Sequence Variants of a Minibinder Against an OmpR Family Regulator

The target is a DNA-binding response regulator of the OmpR family, from Actinomycetota.

Target sequence: MRLCLLTDRHLDVLPVLDLLPFDVQVSPHDKWAEAVQDPHLSAVLVDASAELSHARTTCHALRANGLNAPVIILVREAGLAAVGADWCIDDFVLTTAGPAEVAARLNLIADRHAAGSEAADELISIGDLTIDPHSYTIRLRGELLALTYKEFELLKYLAQQPGRVYSRDQLLREVWGYDYFGGTRTVDVHVRRIRAKLGPRCESMIGTVRQVGYKFIAPTNSGTELTGPALRRPGLGRRKVPAAAS

Starting binder sequence: GLSKEQLEELQRRLLELAEQGGDAWRREWAKYLKEFSPQERNAYYFIMQFDDEQDVKDLLEDFFEALIKRQ

Predicted structure:
């Protein structure tokens, strides 16, 4: 496993790396472009233990310039509160993590990256969202969304049929199941939480249809709304074509 | 199980405790879990994961309103 560690600090940012059988190249943050040019990296580790804003900028630069390898930040526990979906990362590791945890996280990321060409056939890509149903993750423009399991399931369910309107009762039954003992406010709570996590630019991806329910609205390249792949046209007369989506 | 009046009192008590913050509402509800069906206990384990006061209150009201209506 070949790794690039981007850091402007001492090599001891993650001391357990010396205990692991990895080939680690250490470079300053401003040499991030060398990592983009290396097609053989299994992952890039970005040191976020000192300057969080600098590390975030480095992560953005890597993604904006076409890095295909996974990006993992090294962060202190106190810095975790600042880490969010807007960092464009695949995972994080605490600087105090033990060798077993580090090895497990790197191996899972490497296995997932190696299986990515097979798993890519199962990904749901709708506008700026990429949904991985196997890992229970959703990325917005490549950035991981920190969703709970039910927030993930609800957003995935809506996104699978863009433009289709679901009542709160339908969403409750399909996402929480018939054995969930609660009411439709559960759906409203989760929509509110998902919209907050999508952020101001993207919260309109979940649309409210007053007195009916909710739908997913996929943005276009220019921000124009899409009614998803259900762009079916209503037919005249009797046919077996699917019903048109709104 | 609990009577309608006991459920209404428990709902009021849990909402008051949720406004105080912390775990008090979780611990109070846990005292009565044996009085709930397995499906109703699943709602406890789901709702107890939330920390936001308004989310907790909305979910508590939603659950107890549904449960009382089924009396």
């Amino acid at each position: 496993m070949r790794l690039c560690l981007l850091t402007d600090r001492h090599l001891d940012v993650l001391p357990v790396l010396d205990l692991l059988p990895f080939d680690v190249q250490v470079s300053p943050h401003d040499k991030w472009a060398e990592a983009v040019q290396d097609p053989h990296l299994s992952a890039v580790l970005v040191d976020a233990s000192a300057e969080l804003s600098h590390a975030r900028t480095t992560c953005h630069a890597l993604r904006a310039n076409g890095l295909n390898a996974p990006v993992i930040i090294l962060v202190r526990e106190a810095g975790l509160a600042a880490v969010g979906a807007d960092w464009c990362i695949d995972d994080f590791v605490l600087t105090t993590a033990g060798p077993a945890e580090v090895a497990a996280r790197l191996n899972l990321i490497a296995d997932r990256h190696a299986a990515g060409s097979e798993a890519a056939d199962e990904l749901i890509s709708i506008g700026d969202l990429t949904i991985d149903p196997h890992s229970y993750t959703i990325r917005l423009r490549g950035e991981l969304l920190a969703l709970t399991y039910k927030e993930f399931e609800l957003l995935k369910y809506l996104a699978q049929q863009p433009g289709r309107v679901y009542s709160r009762d339908q969403l409750l039954r399909e996402v929480w199941g018939y054995d969930y003992f609660g009411g439709t406010r559960t759906v409203d709570v989760h929509v509110r939480r998902i919209r907050a996590k999508l952020g101001p630019r993207c919260e309109s991806m979940i649309g409210t249809v007053r007195q009916v329910g909710y739908k997913f609205i996929a943005p276009t390249n220019s921000g124009t709304e899409l009614t998803g792949p259900a762009l079916r046209r209503p037919g005249l007369g009797r046919r077996k074509v699917p019903a048109a989506a709104s | 199980g609990l009577s309608k009046e006991q459920l209404e009192e428990l709902q009021r008590r849990l909402l008051e405790l949720a406004e105080q913050g912390g775990d008090a509402w979780r611990r109070e509800w846990a005292k009565y879990l044996k009085e709930f069906s397995p499906q109703e206990r699943n709602a406890y384990y789901f709702i107890m994961q939330f920390d936001d006061e308004q989310d907790v209150k909305d979910l508590l009201e939603d659950f107890f309103e549904a449960l009382i209506k089924r009396q």

All structures and effects on binding described here are computed by a model, not measured.

The first step introduces D62N/A66V into the starting binder, which serves as the reference until a variant improves on it. The pair is predicted to weaken binding. In helix 4, D62 hydrogen-bonds to target T186 and the backbone of G183, while A66 grazes target F181 and G182. The variant cannot be docked reliably, so its contacts are unknown. Neutral asparagine may accept those bonds less well, or valine may crowd the target loop.

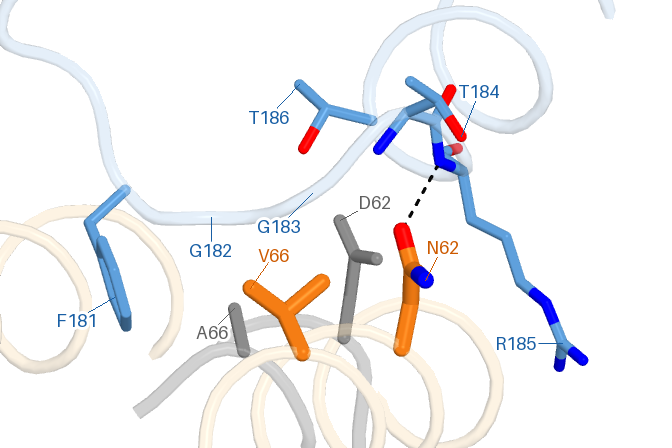
D62N/A66V near target F181, G182, G183 and T186, with old side chains in gray, new ones in orange and target residues in blue. Only one of the repeated predictions is pictured each time, with dashes for its possible hydrogen bonds; the discussion ignores those that don't recur across predictions.

Step 2, L59Y/E61A, is expected to reduce affinity greatly. In the reference, L59 rests against T186 and V189 on a target helix, and E61 forms a salt bridge with target R185. No dependable structure emerges for the variant, but tyrosine may be too large for the leucine's place, and alanine cannot form the bridge.

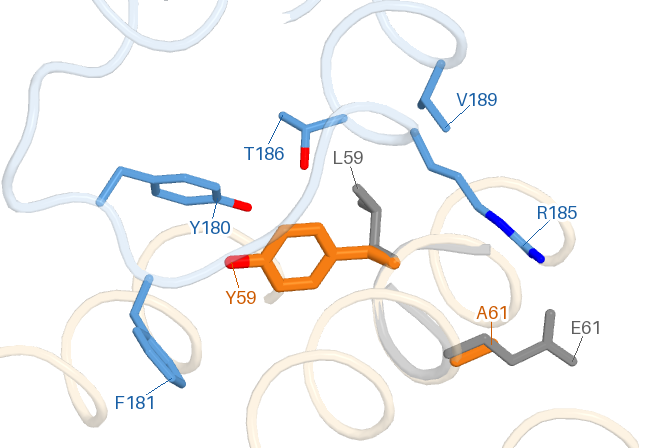
L59Y/E61A laid onto the reference pose, with target R185, T186 and V189.

With L59Q/A66G/L67M in step 3, predicted affinity is lower. The variant's placement is uncertain, leaving several possible causes. Glutamine brings a polar amide to where L59 meets target T186 and V189, glycine tends to loosen a helix, and methionine replaces a leucine that touches target F181.

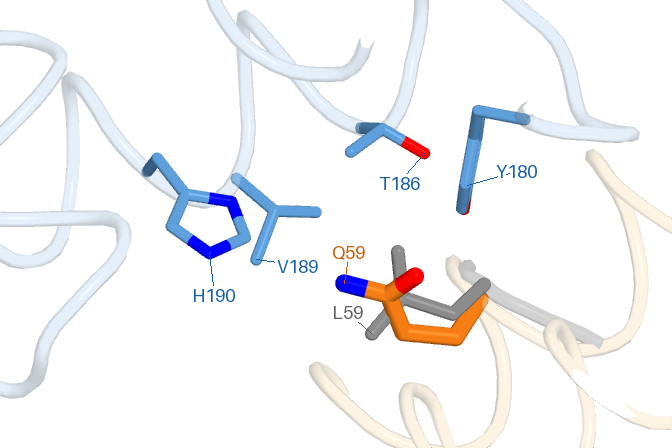
L59Q superimposed on the reference pose beside target Y180, T186, V189 and H190.

Step 4 combines Q39H/D55E/D62S and is inferior by the score. Q39, in helix 3, originally touches target D179, and D55, in helix 4, forms salt bridges with target R192 and R193. Glutamate keeps the charge at 55 but moves it outward, while serine may be too short to reproduce the hydrogen bonds of D62. Without a trustworthy model of the variant, both explanations are tentative.

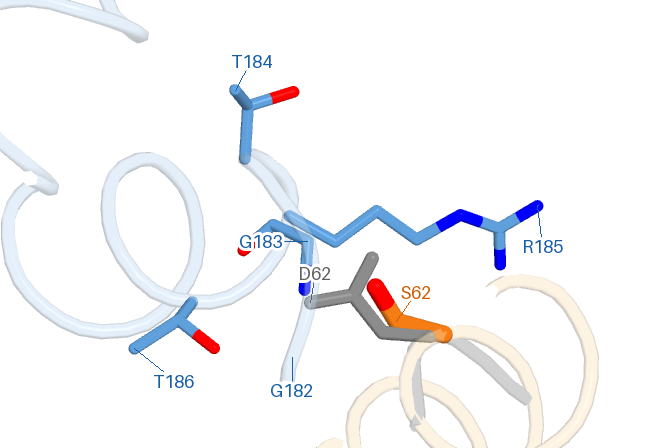
D62S placed on the reference pose next to target residues G182 to T186.

The mutations F50H/D62N, in step 5, are predicted to destabilize the complex severely. F50 lies in a binder loop and leans against target H190 and R193, a surface that the more polar histidine may cover less well. The new contacts cannot be assigned. D62N now appears in two inferior variants, which suggests that the carboxylate matters, although neither isolates it.

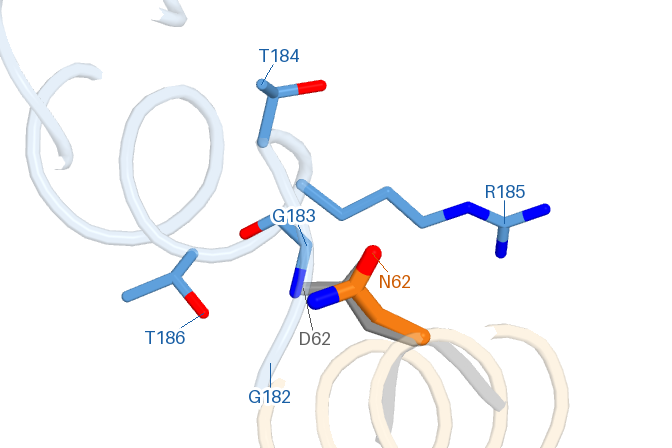
D62N overlaid on the reference pose, with target G183, R185 and T186.

In step 6, D62E/R70E is expected to reduce affinity. The binding mode is unresolved. Glutamate preserves the charge at 62, so one possibility is that the bonds to target G183 and T186 also need the shorter reach of aspartate. The charge reversal at binder position 70, where arginine touches target F181, could contribute as well.

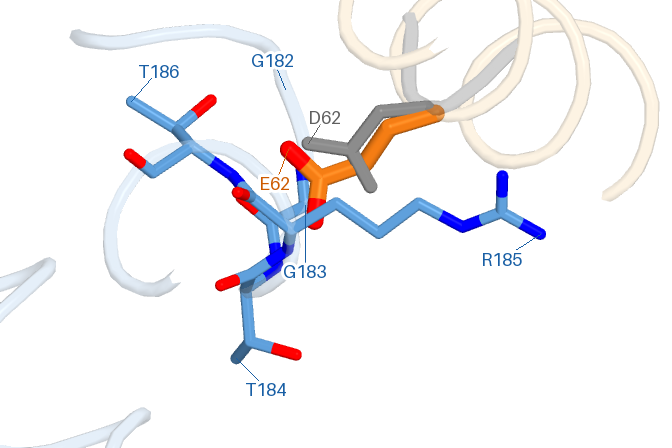
D62E on the reference pose alongside target residues G182 to T186.

Step 7 makes the mutations F50M/D55L/L59K, and predicted affinity is far lower. Although the variant has no reliable placement, the chemistry suggests three costs. Methionine removes the ring lying against target H190 and R193, leucine cannot form salt bridges with target R192 and R193, and lysine would bring a charge up to the nonpolar target V189.

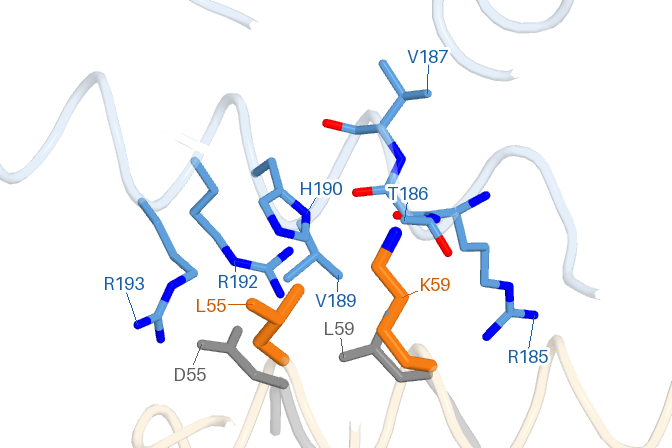
D55L/L59K laid onto the reference pose, with target T186, V189, R192 and R193.

A43I/L59A, in step 8, is far inferior by the score. A43 in helix 3 only brushes target F181, and there may be little room for isoleucine. Alanine at 59 probably leaves a gap over target T186 and V189. The model does not settle on a bound arrangement that could distinguish crowding from a cavity.

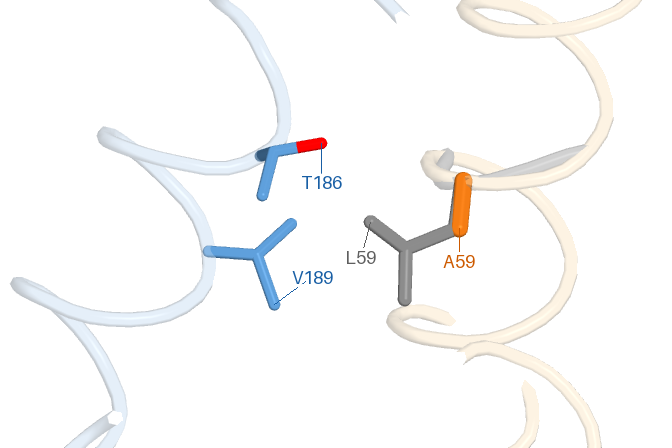
L59A superimposed on the reference pose opposite target T186 and V189.

Step 9, D58Y/E61W/F63L, is predicted to weaken binding. In the reference, D58 and E61 pair with target R192 and R185 respectively, and F63 contacts target F181. The variant's geometry is in doubt, but it gives up two acids facing arginines and a ring facing another ring, and any of these losses could matter.

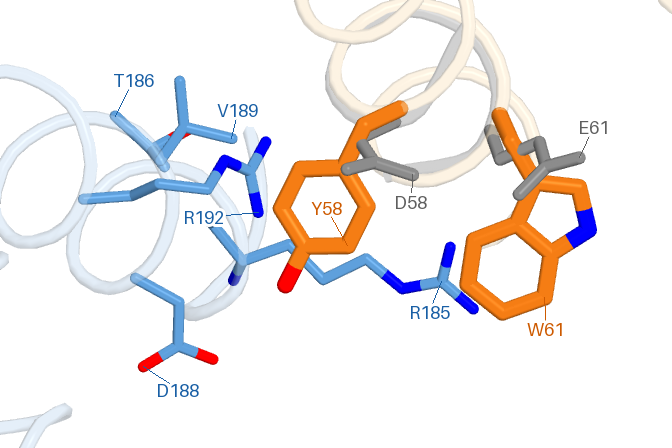
D58Y/E61W on the reference pose near target R185, V189 and R192.

Predicted affinity is also lower for F50N/L59V in step 10. Both side chains shrink, and the one at 50 becomes polar. They would plausibly cover less of the target helix face formed by T186, V189, H190 and R193, though the modelled complex is too uncertain to show this.

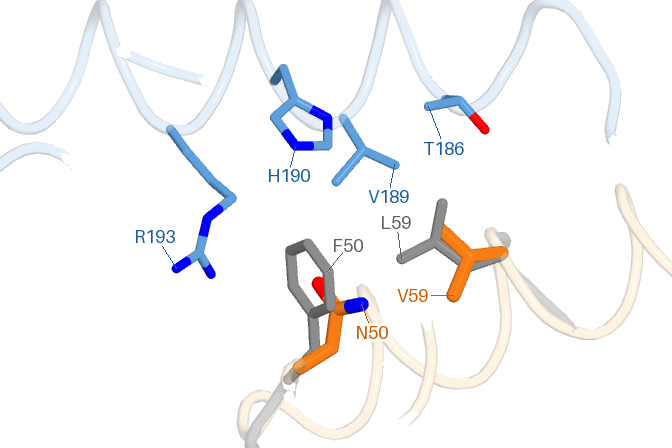
F50N/L59V overlaid on the reference pose, with target T186, V189, H190 and R193.

Step 11 introduces D58E/R70W and leaves predicted affinity essentially unchanged. E58 keeps the salt bridge to target R192 and also touches V189, while W70 contacts target F181 as the arginine does. Binder D51 gains a salt bridge with target R76. Both mutations appear tolerated, but the added contacts bring no net benefit, and the starting design remains the reference.

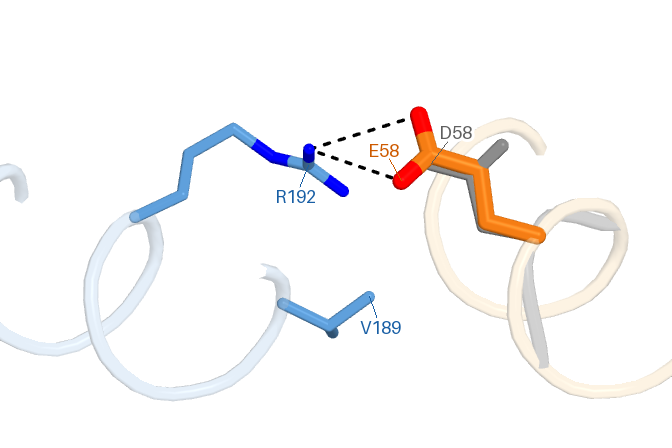
D58E beside target V189 and R192, with the old binder laid onto the new pose.

In step 12, F50I/L59F is predicted to destabilize the complex. Both positions stay hydrophobic, yet no convincing bound structure results. This suggests that shape matters as well: isoleucine may not replace a flat ring against target H190 and R193, or phenylalanine may fit poorly against target T186 and V189.

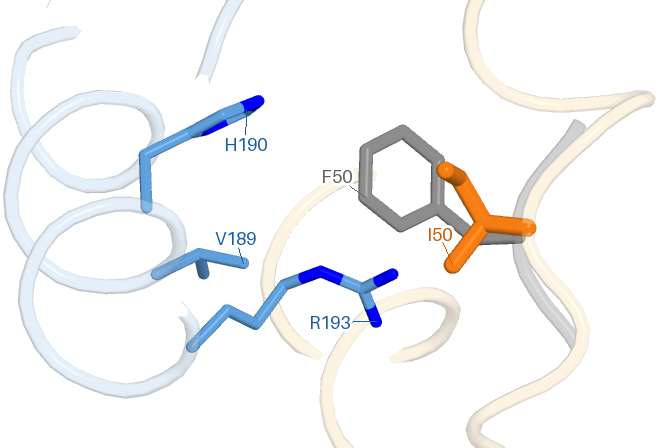
F50I placed on the reference pose by target V189, H190 and R193.

Step 13, E5R/E40Q, is expected to enhance affinity. Position 5, in helix 1, makes no lasting contact with the target as either residue, and Q40 in helix 3 touches target F181 just as E40 does. The contacts therefore do not explain the gain, although a neutral amide may suit the aromatic ring better than a carboxylate. Both mutations are carried forward in the new reference.

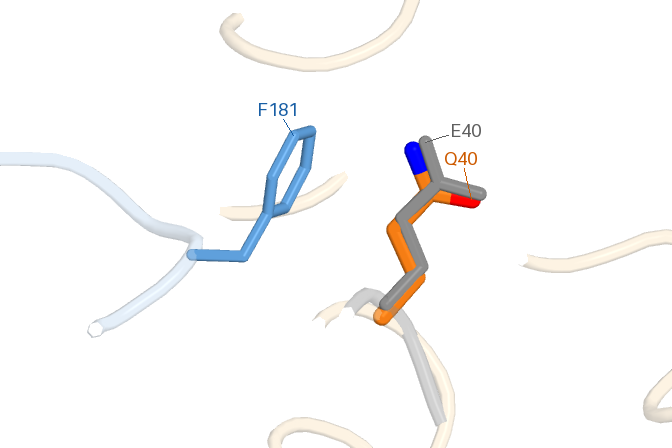
E40Q next to target F181, with the old binder superimposed on the new pose.

Adding E61L/R70E in step 14 is predicted to strengthen binding. L61 lies against target R185 in place of the former salt bridge, and binder D62 gains both a salt bridge to R185 and a hydrogen bond to its backbone. E70 maintains contact with target F181, and binder Q39 picks up contact with target D179. Removing the acid at 61 may free the arginine to pair with D62. Since R70E is acceptable here, D62E becomes the likelier cause of the loss in step 6. This variant is now the reference.

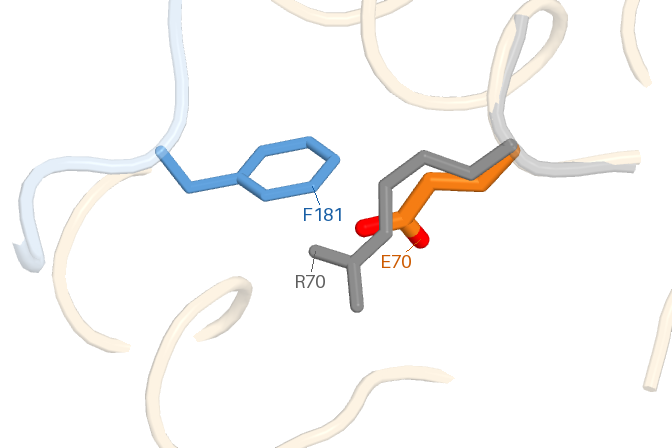
R70E beside target F181, with the old binder laid onto the new pose.

Step 15, A30Q/F46E, is predicted to weaken binding sharply. Position 30 in helix 2 has no persistent target contact before or after. F46 in helix 3, however, touches target K150, W176, Y180 and H190, and glutamate retains only K150 and Y180. The binder also loses the hydrogen bond from Q39 to target D179 and the contacts of A43 and D58 with target F181 and V189, respectively. Binder D23 gains a salt bridge to target R76, but binder R26 brings a like charge close to it. Loss of the ring at 46 is probably the main cost.

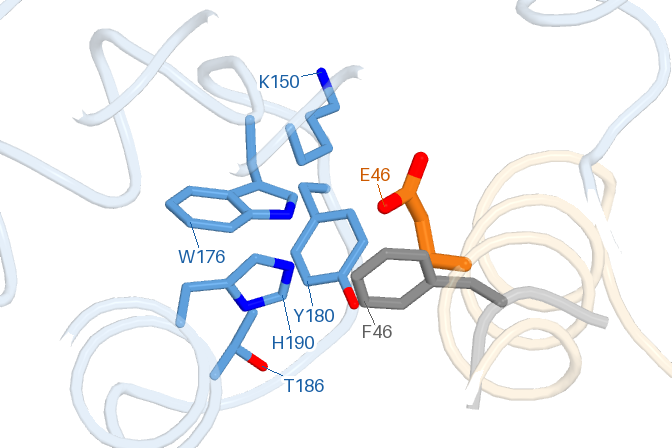
F46E among target K150, W176, Y180 and H190.

The step 16 variant, L61E/A66Y, is inferior by the score. E61 recovers its salt bridge with target R185 while D62 loses its own, consistent with the two acids competing for one arginine. Y66 touches target F181 and G182, as alanine does, but binder A43 parts from F181 and D58 from target V189. The bulk of tyrosine may thus share responsibility.

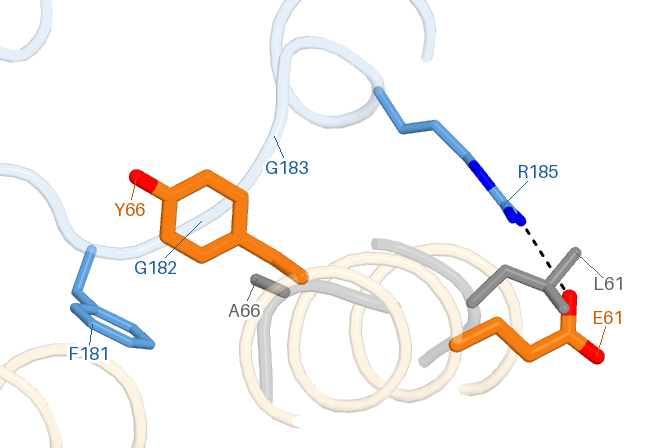
L61E/A66Y with target F181, G182, G183 and R185.

F46M/A66E, in step 17, is expected to reduce affinity. M46 reaches only target Y180, giving up K150, W176 and H190. E66 still contacts target F181 and G182, while binder Q39 disengages from target D179. As in step 15, a replacement at 46 covers less of the target, which suggests that even a hydrophobic chain is a poor substitute for the broad ring.

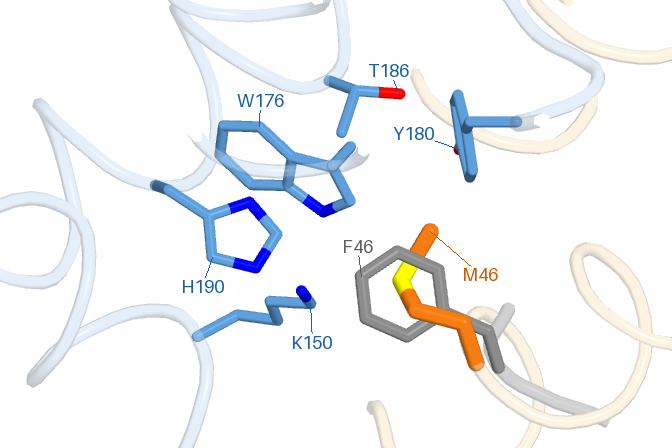
F46M among target K150, W176, Y180 and H190.

Step 18 introduces L7A/E8K/Q39R, and predicted affinity is higher. Positions 7 and 8 in helix 1 make no sustained target contact in either design. R39, like the glutamine, hydrogen-bonds to the backbone of target D179 and lies against D179 and F181. A positive charge near that aspartate may help, but no salt bridge appears, and the unchanged contacts leave the cause open. All three mutations are kept.

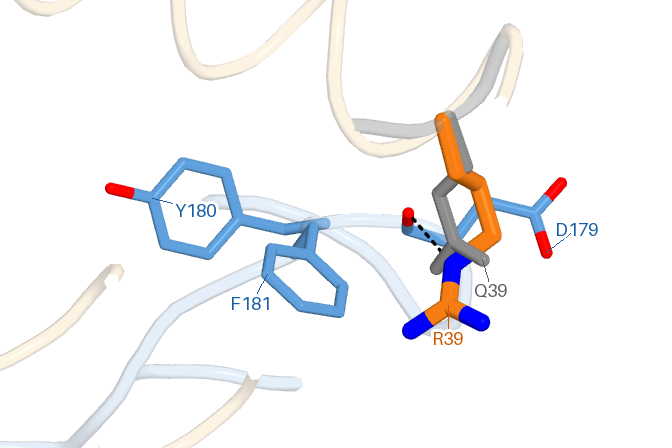
Q39R near target D179, Y180 and F181, with the old binder laid onto the new pose.

The best design of the series carries E5R/L7A/E8K/Q39R/E40Q/E61L/R70E. It is far superior to the start by the score, and its interface is modelled with confidence.

Final binder sequence: GLSKRQAKELQRRLLELAEQGGDAWRREWAKYLKEFSPRQRNAYYFIMQFDDEQDVKDLLLDFFEALIKEQ

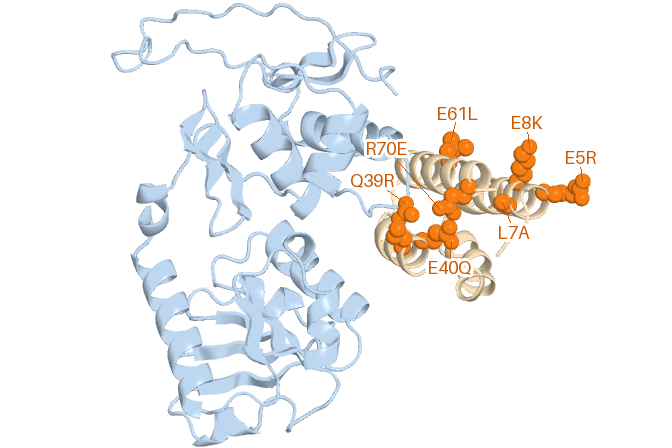
The whole final complex, with the target in pale blue, the binder in pale orange and side chains that differ from the start as orange spheres.

The predictions favor a binder that covers the target's helical surface with closely fitted hydrophobic residues: phenylalanine at 46 against target K150, Y180 and H190, phenylalanine at 50 against H190 and R193, and leucine at 59 against T186 and V189. Beside these belong acids, with binder D55 pairing with target R192 and R193, aspartate or glutamate at 58 with R192, and E65 with R185. Aspartate at 62 appears especially valuable, engaging both the target backbone and R185, preferably with leucine next to it at 61.

Around target F181, the favored binder residues are a neutral Q40, small alanines at 43 and 66, and hydrophobic F63 and L67, with R39 reaching the backbone of target D179. Binder position 70 seems permissive. The predictions argue against removing the rings at 46 and 50, changing the size or polarity of L59, altering the length or charge of D62, replacing A66, or placing a competing acid at 61. Because every step changes several residues together, these preferences are inferences from recurring patterns and modelled contacts.